An antibody Fv on a ribosome recycling factor domain from Bacteroidota

The surface this binder covers is a helical face of the target. Acidic residues (E45, E47) lie toward one end, with a small greasy strip (A44, V51, I55) alongside. Basic residues (R54, R57, K58, K65) fill the middle, and a second acidic group (D59, D62, E81, D82) lies among and beyond them. The target is a ribosome recycling factor domain-containing protein, a family that helps free ribosomes after protein synthesis. Nothing here was tested at the bench: the structures and every effect on binding are a model's predictions.

Target sequence: MELNKAIVNANLGFSPMDNGEMLIINIPPLTEERRIELVKRSKAEAENCRVSIRIARKDANDEVKSFGKDGLPEDSVKDAEDAVQKLTDKYIAKADSILKDKENDIMKV

The binder is an antibody Fv, a heavy-chain and a light-chain variable domain, numbered sequentially along each chain. At the start, heavy-chain Y29, I32 and L33 in the first loop (CDR-H1) meet A44, E45, S52 and I55. Light-chain E32 (CDR-L1), D91 and W92 (both CDR-L3) meet the basic middle.

Starting design: VH: QVQLQQSGAELVRPGTSVKISCKASGYPYPPILFGWVKQRPGHGLEWIGDINLNNGKINYNEKFKGKATLTADTSSSTAYMQLSSLTSEDSAVYFCATEFSDSWYWGQGTTLTVSS VL: DIQMTQSSSSFSVSLGDRTTITCKASEDISKELAWFQQKPGNAPRLLISGASTLQTGVPSRFSGSGSGKDYTLSITSLQTEDVATYYCQQDWTSRYTFGGGTKLEIK

Predicted starting complex, target first:
Amino acid sequence: MELNKAIVNANLGFSPMDNGEMLIINIPPLTEERRIELVKRSKAEAENCRVSIRIARKDANDEVKSFGKDGLPEDSVKDAEDAVQKLTDKYIAKADSILKDKENDIMKV
Amino acid sequence: QVQLQQSGAELVRPGTSVKISCKASGYPYPPILFGWVKQRPGHGLEWIGDINLNNGKINYNEKFKGKATLTADTSSSTAYMQLSSLTSEDSAVYFCATEFSDSWYWGQGTTLTVSS
Amino acid sequence: DIQMTQSSSSFSVSLGDRTTITCKASEDISKELAWFQQKPGNAPRLLISGASTLQTGVPSRFSGSGSGKDYTLSITSLQTEDVATYYCQQDWTSRYTFGGGTKLEIK
């Protein structure tokens, strides 16, 4: 959800599908100059997406630490922080994969 | 080409307020998060807080709650920090910074001098 | 808040030598640590993010390592332009904290 919103807000010129569906992009014939432009824009939007994911991780870790202050045991706080990092890594990898697939599609056509 | 441009140096009296601006330019997409850092000689760098221009969320360092007020103009990609009830302890260089393109970009700094 | 401790406030090091700067976090920050270089009159410059990721345009003589609570910045073959103050910073949480800084000088 957040990741899809970041991609759409980054305005790549195409709308990705959400909830783990494959991104389906129909690309018209492009000049090489236009292809280079689209790749550059796609990289910038993926970078913004990764920044958004890192912000969400930081906010989640703030919330997890507030639970520790409210009595959640330290082992449970650590487990929650590990889970937040695992989710962060998962979505960073997903953003990178979407970018790689998009770059391949742009250069193919 | 990408930059954060801060407003100029301020010389003010104790008990007053000041508002420092930080404008982003040259970015291919608007930066999301604008943060503020205080630097005094002998005290290093202190994070004051940040504001998220996409959702309006503000995080404050507890030390600066009541001292700093963060606002922004999303349409101009400009962040603002107001410092209130100024004392000599507020004399410092203040930086804005943003995370963009997997890096951190910093403004040039704004020197605030609070003189009685 | 997570406290970041740089145990040395300054070093004097000969040109060409290797030096290391250490940073200790009060709790595990999962490698969410950055190293900044600051020269007098300038804003900080990001050198290393994620404990070990070298930023574009930063010389390869800089490297970072560490995990958990303990992190290091290494500079091999020290150059005159490396004279600066170096700060570590955690961004594991949104309550960012910096180390006290380590000033690097040439003998």

1. With the heavy-chain Y29->F/I32->W/F100->V variant, does the binder become less sticky toward the target? Yes, it is predicted to be less sticky, so the working design stays as it is. In CDR-H1, Y29 packs on A44 and E45 and hydrogen-bonds to E45; F29 keeps the packing but loses the bond. I32 rests on S52 and I55, whereas W32 shifts to F14, N48 and S52. In CDR-H3, residue 100 only grazes the target before and after. Tryptophan's bulk may fit this seam poorly, but the three replacements came together and none can be singled out.

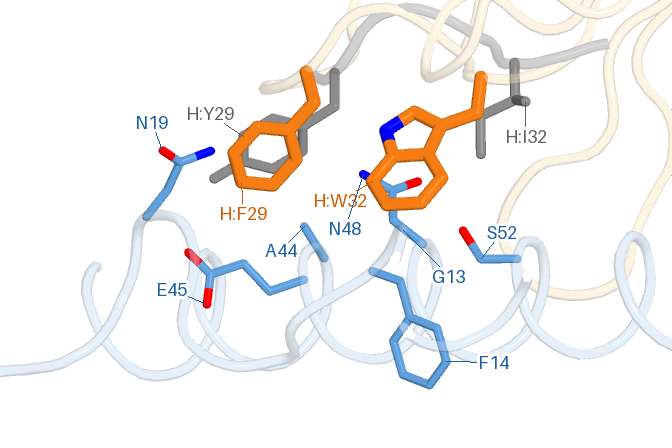
Heavy-chain Y29->F and I32->W near target residues A44, E45, N48 and S52, with the old side chains gray, the new ones orange and the target blue. Dashes in these pictures mark polar contacts in a single prediction; the text counts only contacts that most of the models share.

2. Does heavy-chain Y29->H impair binding of this binder to the target? No; binding is predicted to be left about intact, and the replacement is not kept. H29 still packs on A44 and E45 and adds N48, but the hydrogen bond to E45 is gone. Nearby, P28 gains contact with A44, while K57 no longer packs on D59. Gains and losses may roughly cancel, which would suggest that the tyrosine's bond to E45 is not essential.

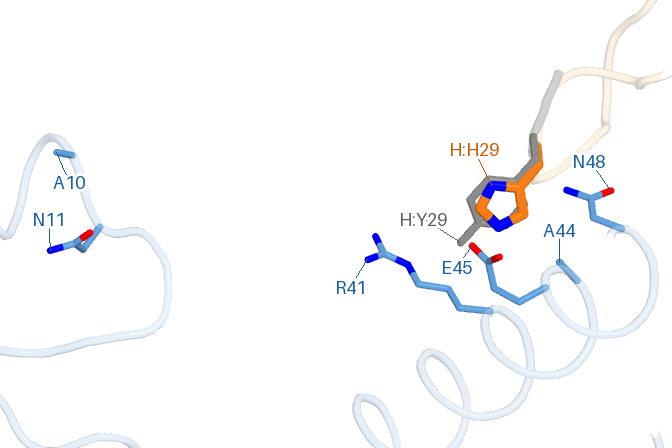
Heavy-chain Y29->H beside target residues A44, E45 and N48.

3. Does the heavy-chain Y29->E/S101->G variant make the binder–target association less stable? No, its predicted stability is about the same, and the working design is unchanged. E29 still packs on A44 and E45, though it now sits near E45 with the same negative charge. In CDR-H3, S101 hydrogen-bonds to E47; G101, having no side chain to do so, makes a backbone hydrogen bond to R54 instead. An acid facing E45 would be expected to cost something, so other shifts may be compensating, but the contacts do not settle it.

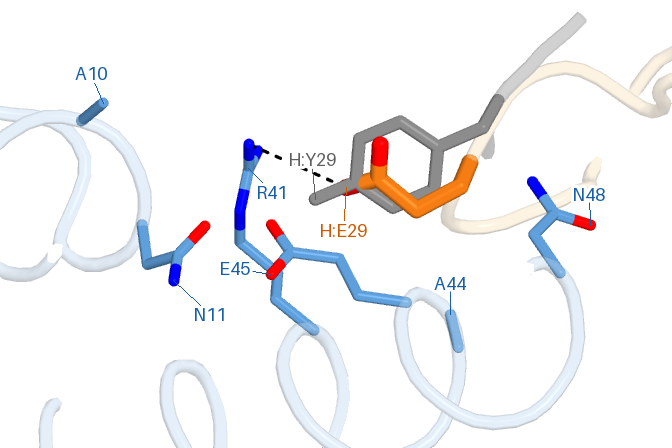
Heavy-chain Y29->E beside target residues A44, E45 and N48.

4. Is this binder improved by heavy-chain N55->K together with light-chain W92->N/S94->Y? It appears not; binding is predicted to worsen, and all three are dropped. W92 packs on R57, N61, E81 and Q85, and S94 hydrogen-bonds to D62, both from CDR-L3. N55, in CDR-H2, has no steady contact to lose. The model does not place the new side chains reliably, so their contacts cannot be read. Giving up the broad aromatic ring at 92 for a small polar group is a plausible cost, though the mixture hides each share.

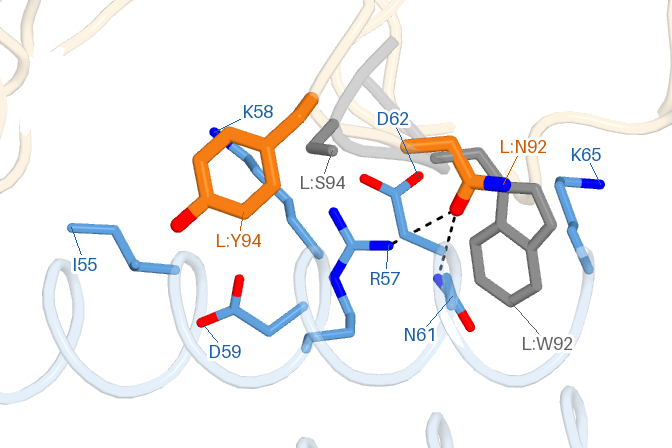
Light-chain W92->N and S94->Y near target residues R57, K58, D59, N61 and D62.

5. Does light-chain E32->Y favour or disfavour binding to the target? It is predicted to favour binding, and this single replacement is carried forward. E32, in CDR-L1, forms salt bridges with R54 and R57. Y32 gives those up, yet still packs on R57, reaches Q85 and hydrogen-bonds to it. The aromatic ring over R57, together with the new polar contact, may be worth more here than the lost charge pairs. Because nothing else was changed, the predicted gain belongs to this position.

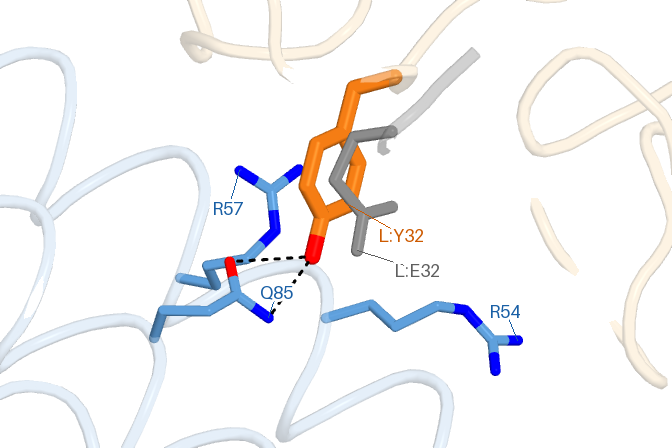
Light-chain E32->Y beside target residues R54, R57 and Q85.

6. With heavy-chain Y29->K/F100->N and light-chain S94->A, does the binder become less sticky toward the target? No, it is predicted to be about equally sticky, and the working design, now with light-chain Y32, stands. K29 forms a salt bridge with E45, and N100 hydrogen-bonds to E47 where F100 only brushed N48 and V51. A94 keeps the backbone pairing with K58 but loses the serine's hydrogen bond to D59. The new polar contacts may be offset by losses elsewhere, including E99 packing on V51 and the D102 salt bridge with R50.

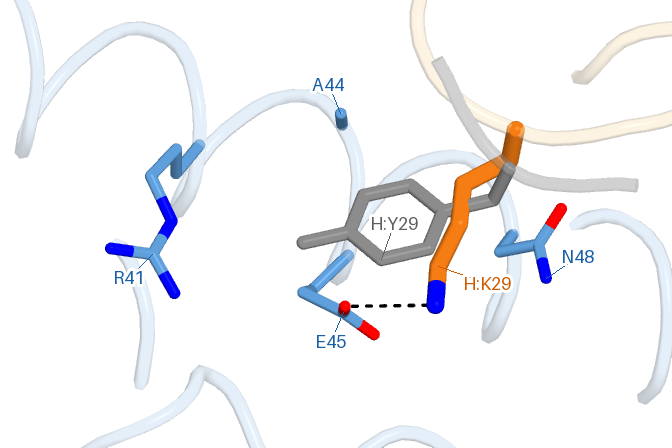
Heavy-chain Y29->K beside target residues A44, E45 and N48.

7. Does the heavy-chain I32->L/L33->N variant impair binding of this binder to the target? No; binding is predicted to stay about the same, and neither replacement is adopted. L32 keeps S52 and I55 and adds V51, as might be expected of a side chain so similar to isoleucine. N33 still packs on I55, although it is more polar than leucine. Meanwhile Y29 turns from E45 toward N48. The pair is tolerated together, which does not show that each is neutral alone.

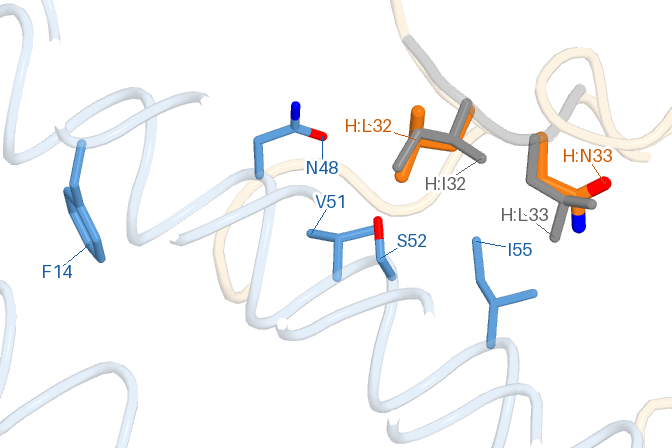
Heavy-chain I32->L and L33->N near target residues N48, V51, S52 and I55.

8. Does light-chain W92->H make the binder–target association less stable? No, stability is predicted to be about the same, so tryptophan stays. The backbone hydrogen bonds from position 92 to R57 and N61 survive the change, while the side chain's packing on N61 and E81 disappears. The retained backbone bonds may be what holds this position steady. This is a clean, single-residue comparison: histidine is tolerated here without being an advance.

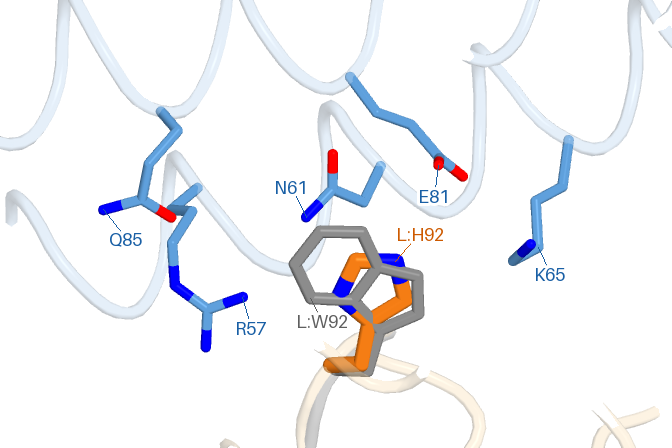
Light-chain W92->H beside target residues R57, N61, K65 and E81.

9. Is this binder improved by heavy-chain L33->E together with light-chain Y32->D/S94->Y? It appears not; binding is predicted to become far worse, and the variant is discarded. In the working design, L33 packs on I55, Y32 packs on R57 and Q85, and S94 packs on K58 and D59 while hydrogen-bonding to D59. The replacements have no trustworthy modelled positions, so the new contacts are unknown. Putting a charged acid where leucine meets greasy I55 is one likely burden, but the blame cannot be divided among the three.

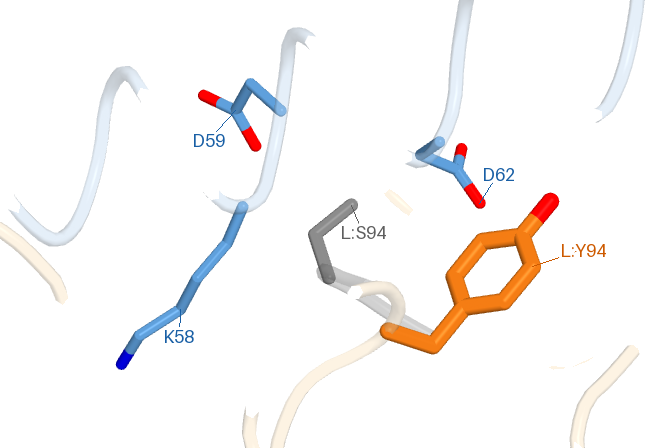
Light-chain S94->Y near target residues K58, D59 and D62, with the variant laid onto the earlier design's pose.

10. Does the light-chain Y32->F/R95->Y variant favour or disfavour binding to the target? It is predicted to disfavour binding, and the working design keeps Y32 and R95. F32 packs on R57 and Q85 just as tyrosine does, but without a hydroxyl it cannot hydrogen-bond to Q85. In CDR-L3, R95 packs on D62, while Y95 hardly reaches it. The missing hydroxyl may contribute to the loss, though the change at 95 could matter as much.

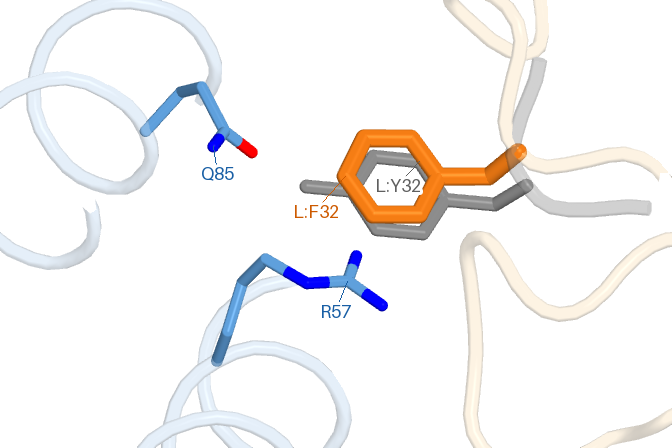
Light-chain Y32->F beside target residues R57 and Q85.

11. With the heavy-chain I32->R/N54->L/F100->A variant, does the binder become less sticky toward the target? No, it is predicted to be about equally sticky, and nothing is carried forward. R32 trades the packing on S52 and I55 for hydrogen bonds to N48 and S52 and packing on V51. L54, in CDR-H2, and A100 make only glancing contact. Arginine's length and polarity may let it find substitutes for the greasy contacts it gives up.

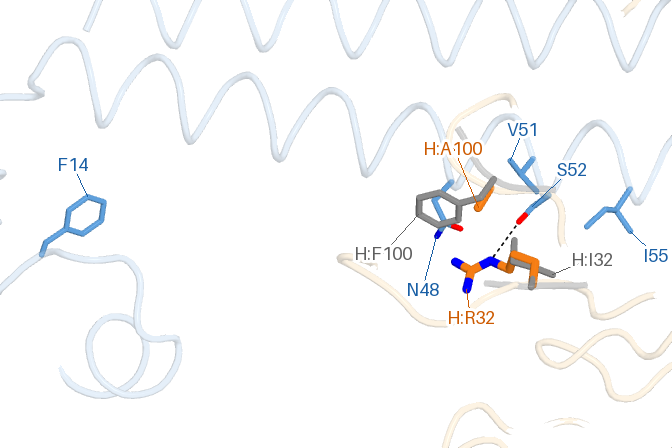
Heavy-chain I32->R and F100->A near target residues N48, V51, S52 and I55.

12. Does the light-chain W92->F/S94->N variant impair binding of this binder to the target? No, it is predicted to improve binding, and both replacements enter the working design. F92 keeps the backbone hydrogen bonds to R57 and N61 and the packing on N61 and E81, and adds K65. N94 keeps the backbone pairing with K58 and the hydrogen bond to D59, while its packing extends to D62. A neutral, polar amide plausibly suits a spot beside two acids. The gain belongs to the pair, since neither was tried alone.

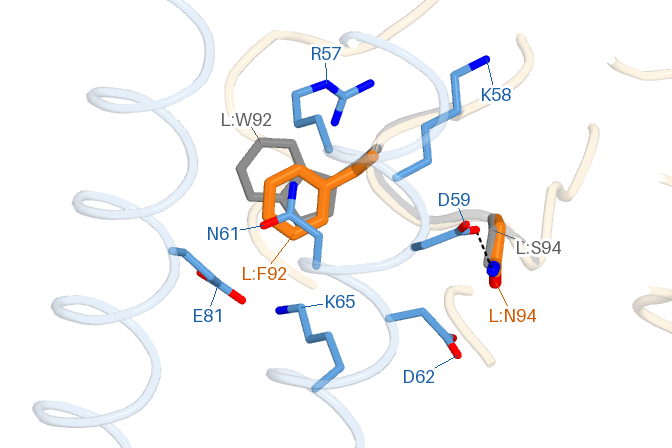
Light-chain W92->F and S94->N near target residues R57, K58, D59, N61, D62, K65 and E81.

13. Does heavy-chain D102->L together with light-chain N94->D make the binder–target association less stable? Yes, it is predicted to be less stable, and the working design keeps D102 and N94. In CDR-H3, D102 has a salt bridge with R54; L102 merely packs on it. D94 still packs on K58 and D62, but loses the hydrogen bond to D59 and the backbone pairing with K58. Its negative charge now lies close to D59 and D62, where repulsion is a reasonable suspicion. The two effects are not separated.

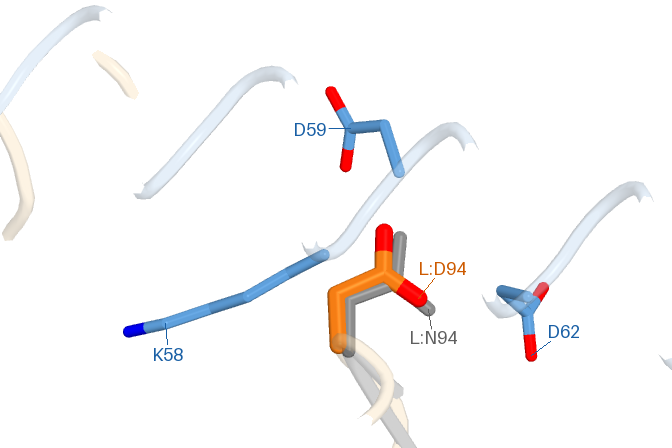
Light-chain N94->D beside target residues K58, D59 and D62.

14. Is this binder improved by heavy-chain I32->V? It appears not; the prediction is for almost no change, and isoleucine stays. I32 packs on V51, S52 and I55, whereas the shorter valine keeps only I55. Valine is still greasy, which may be enough at this position. As the only replacement made, it shows that some lost packing here can go unpunished in the model.

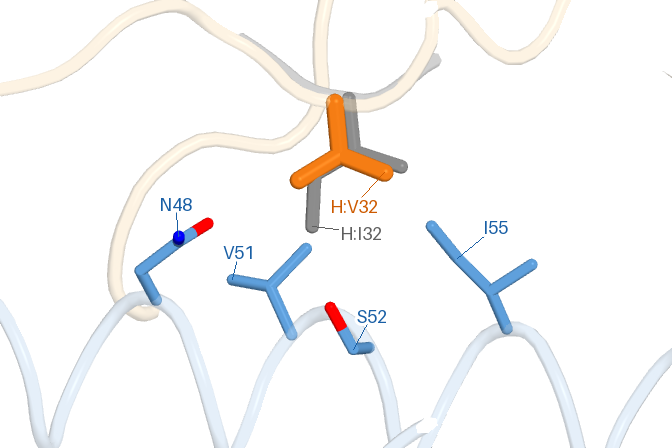
Heavy-chain I32->V near target residues V51, S52 and I55.

15. Does heavy-chain Y29->D together with light-chain Y32->Q/T93->D favour or disfavour binding to the target? It is predicted to do neither, and the working design is retained. D29 swaps packing on A44, E47 and N48 for a hydrogen bond to N48. Q32 hydrogen-bonds to R57 and packs on it, but no longer touches Q85. D93 keeps its contacts with N61 and D62 despite sharing a negative charge with D62. Glutamine's polar reach to R57 may soften the loss of the tyrosine ring.

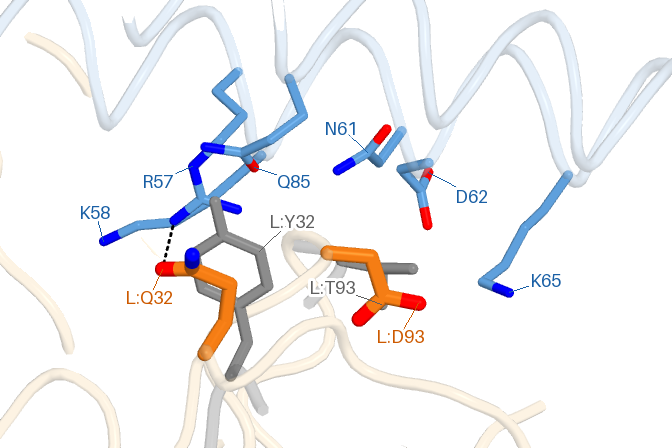
Light-chain Y32->Q and T93->D near target residues R57, N61, D62 and Q85.

16. With heavy-chain Y29->V/F100->R and light-chain S30->R, does the binder become less sticky toward the target? No, it is predicted to be stickier, and all three replacements are carried forward. V29 packs on A44 and E45, and R100 packs on E47 where F100 only skimmed V51. The largest change in contacts is in CDR-L1: S30 touches nothing steadily, while R30 forms salt bridges with E81 and D82 and a side-chain hydrogen bond to the backbone of K78. Opposite charges plausibly help, but the gain is shared among three replacements.

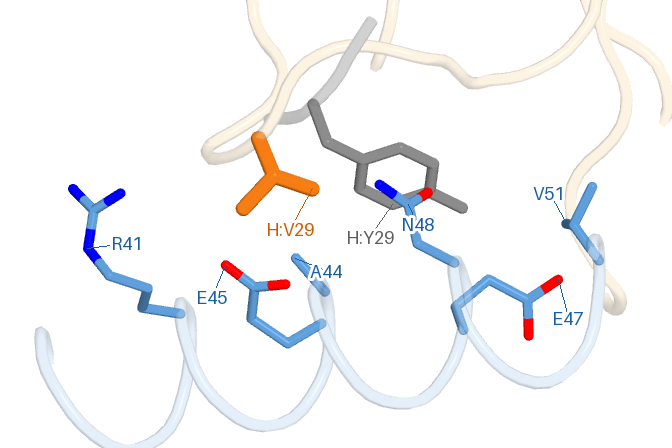
Heavy-chain Y29->V beside target residues A44, E45, E47 and N48.

This last variant is the best design overall, and it is predicted to bind far better than the start. It carries heavy-chain V29 and R100 and light-chain R30, Y32, F92 and N94. Its modelled interface is held with moderate confidence.

Final design: VH: QVQLQQSGAELVRPGTSVKISCKASGYPVPPILFGWVKQRPGHGLEWIGDINLNNGKINYNEKFKGKATLTADTSSSTAYMQLSSLTSEDSAVYFCATERSDSWYWGQGTTLTVSS VL: DIQMTQSSSSFSVSLGDRTTITCKASEDIRKYLAWFQQKPGNAPRLLISGASTLQTGVPSRFSGSGSGKDYTLSITSLQTEDVATYYCQQDFTNRYTFGGGTKLEIK

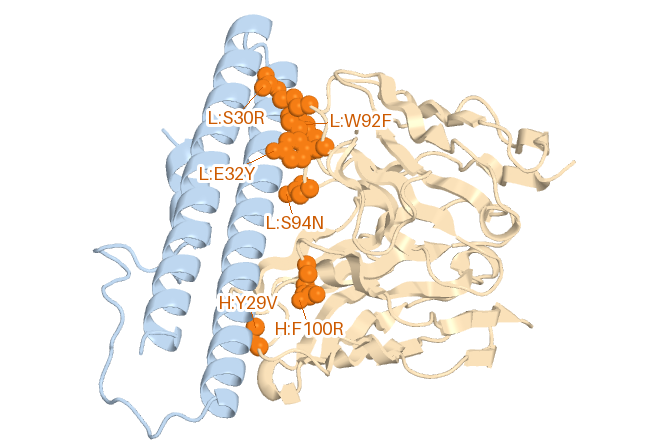
The whole final complex, with the target pale blue, the binder pale orange and the side chains that differ from the start as orange spheres.

What does this target want from a binder? The predictions favor matching each part of its surface. Over the basic middle, light-chain 32 is the clearest case: tyrosine beats glutamate on its own, and the variants with phenylalanine or aspartate there fare worse, though other changes came with them. At light-chain 92, an aromatic ring that leaves the backbone bonds to R57 and N61 in place looks suitable; phenylalanine arrives in a winning pair, and histidine alone is tolerated.

Near the acids, the predictions favor neutral polar or basic side chains. Asparagine suits light-chain 94, while aspartate and tyrosine there appear only in losing combinations. Arginine at light-chain 30 and heavy-chain 100 looks promising beside E81, D82 and E47, though neither was tested alone. Light-chain R95, which pairs with D62 in the final model, seems worth keeping.

On the greasy strip, heavy-chain 32 accepts valine and, in combinations, leucine or arginine; tryptophan appears only in a losing one. Heavy-chain 33 is best kept uncharged, with leucine the safe choice. Heavy-chain 29 is permissive, and valine's place there rests on a shared win. The main things to avoid are an acid facing D59 and D62 from light-chain 94, a charge against I55, and the loss of the tyrosine at light-chain 32. Added acids are not always costly in the model, so these remain leanings rather than rules.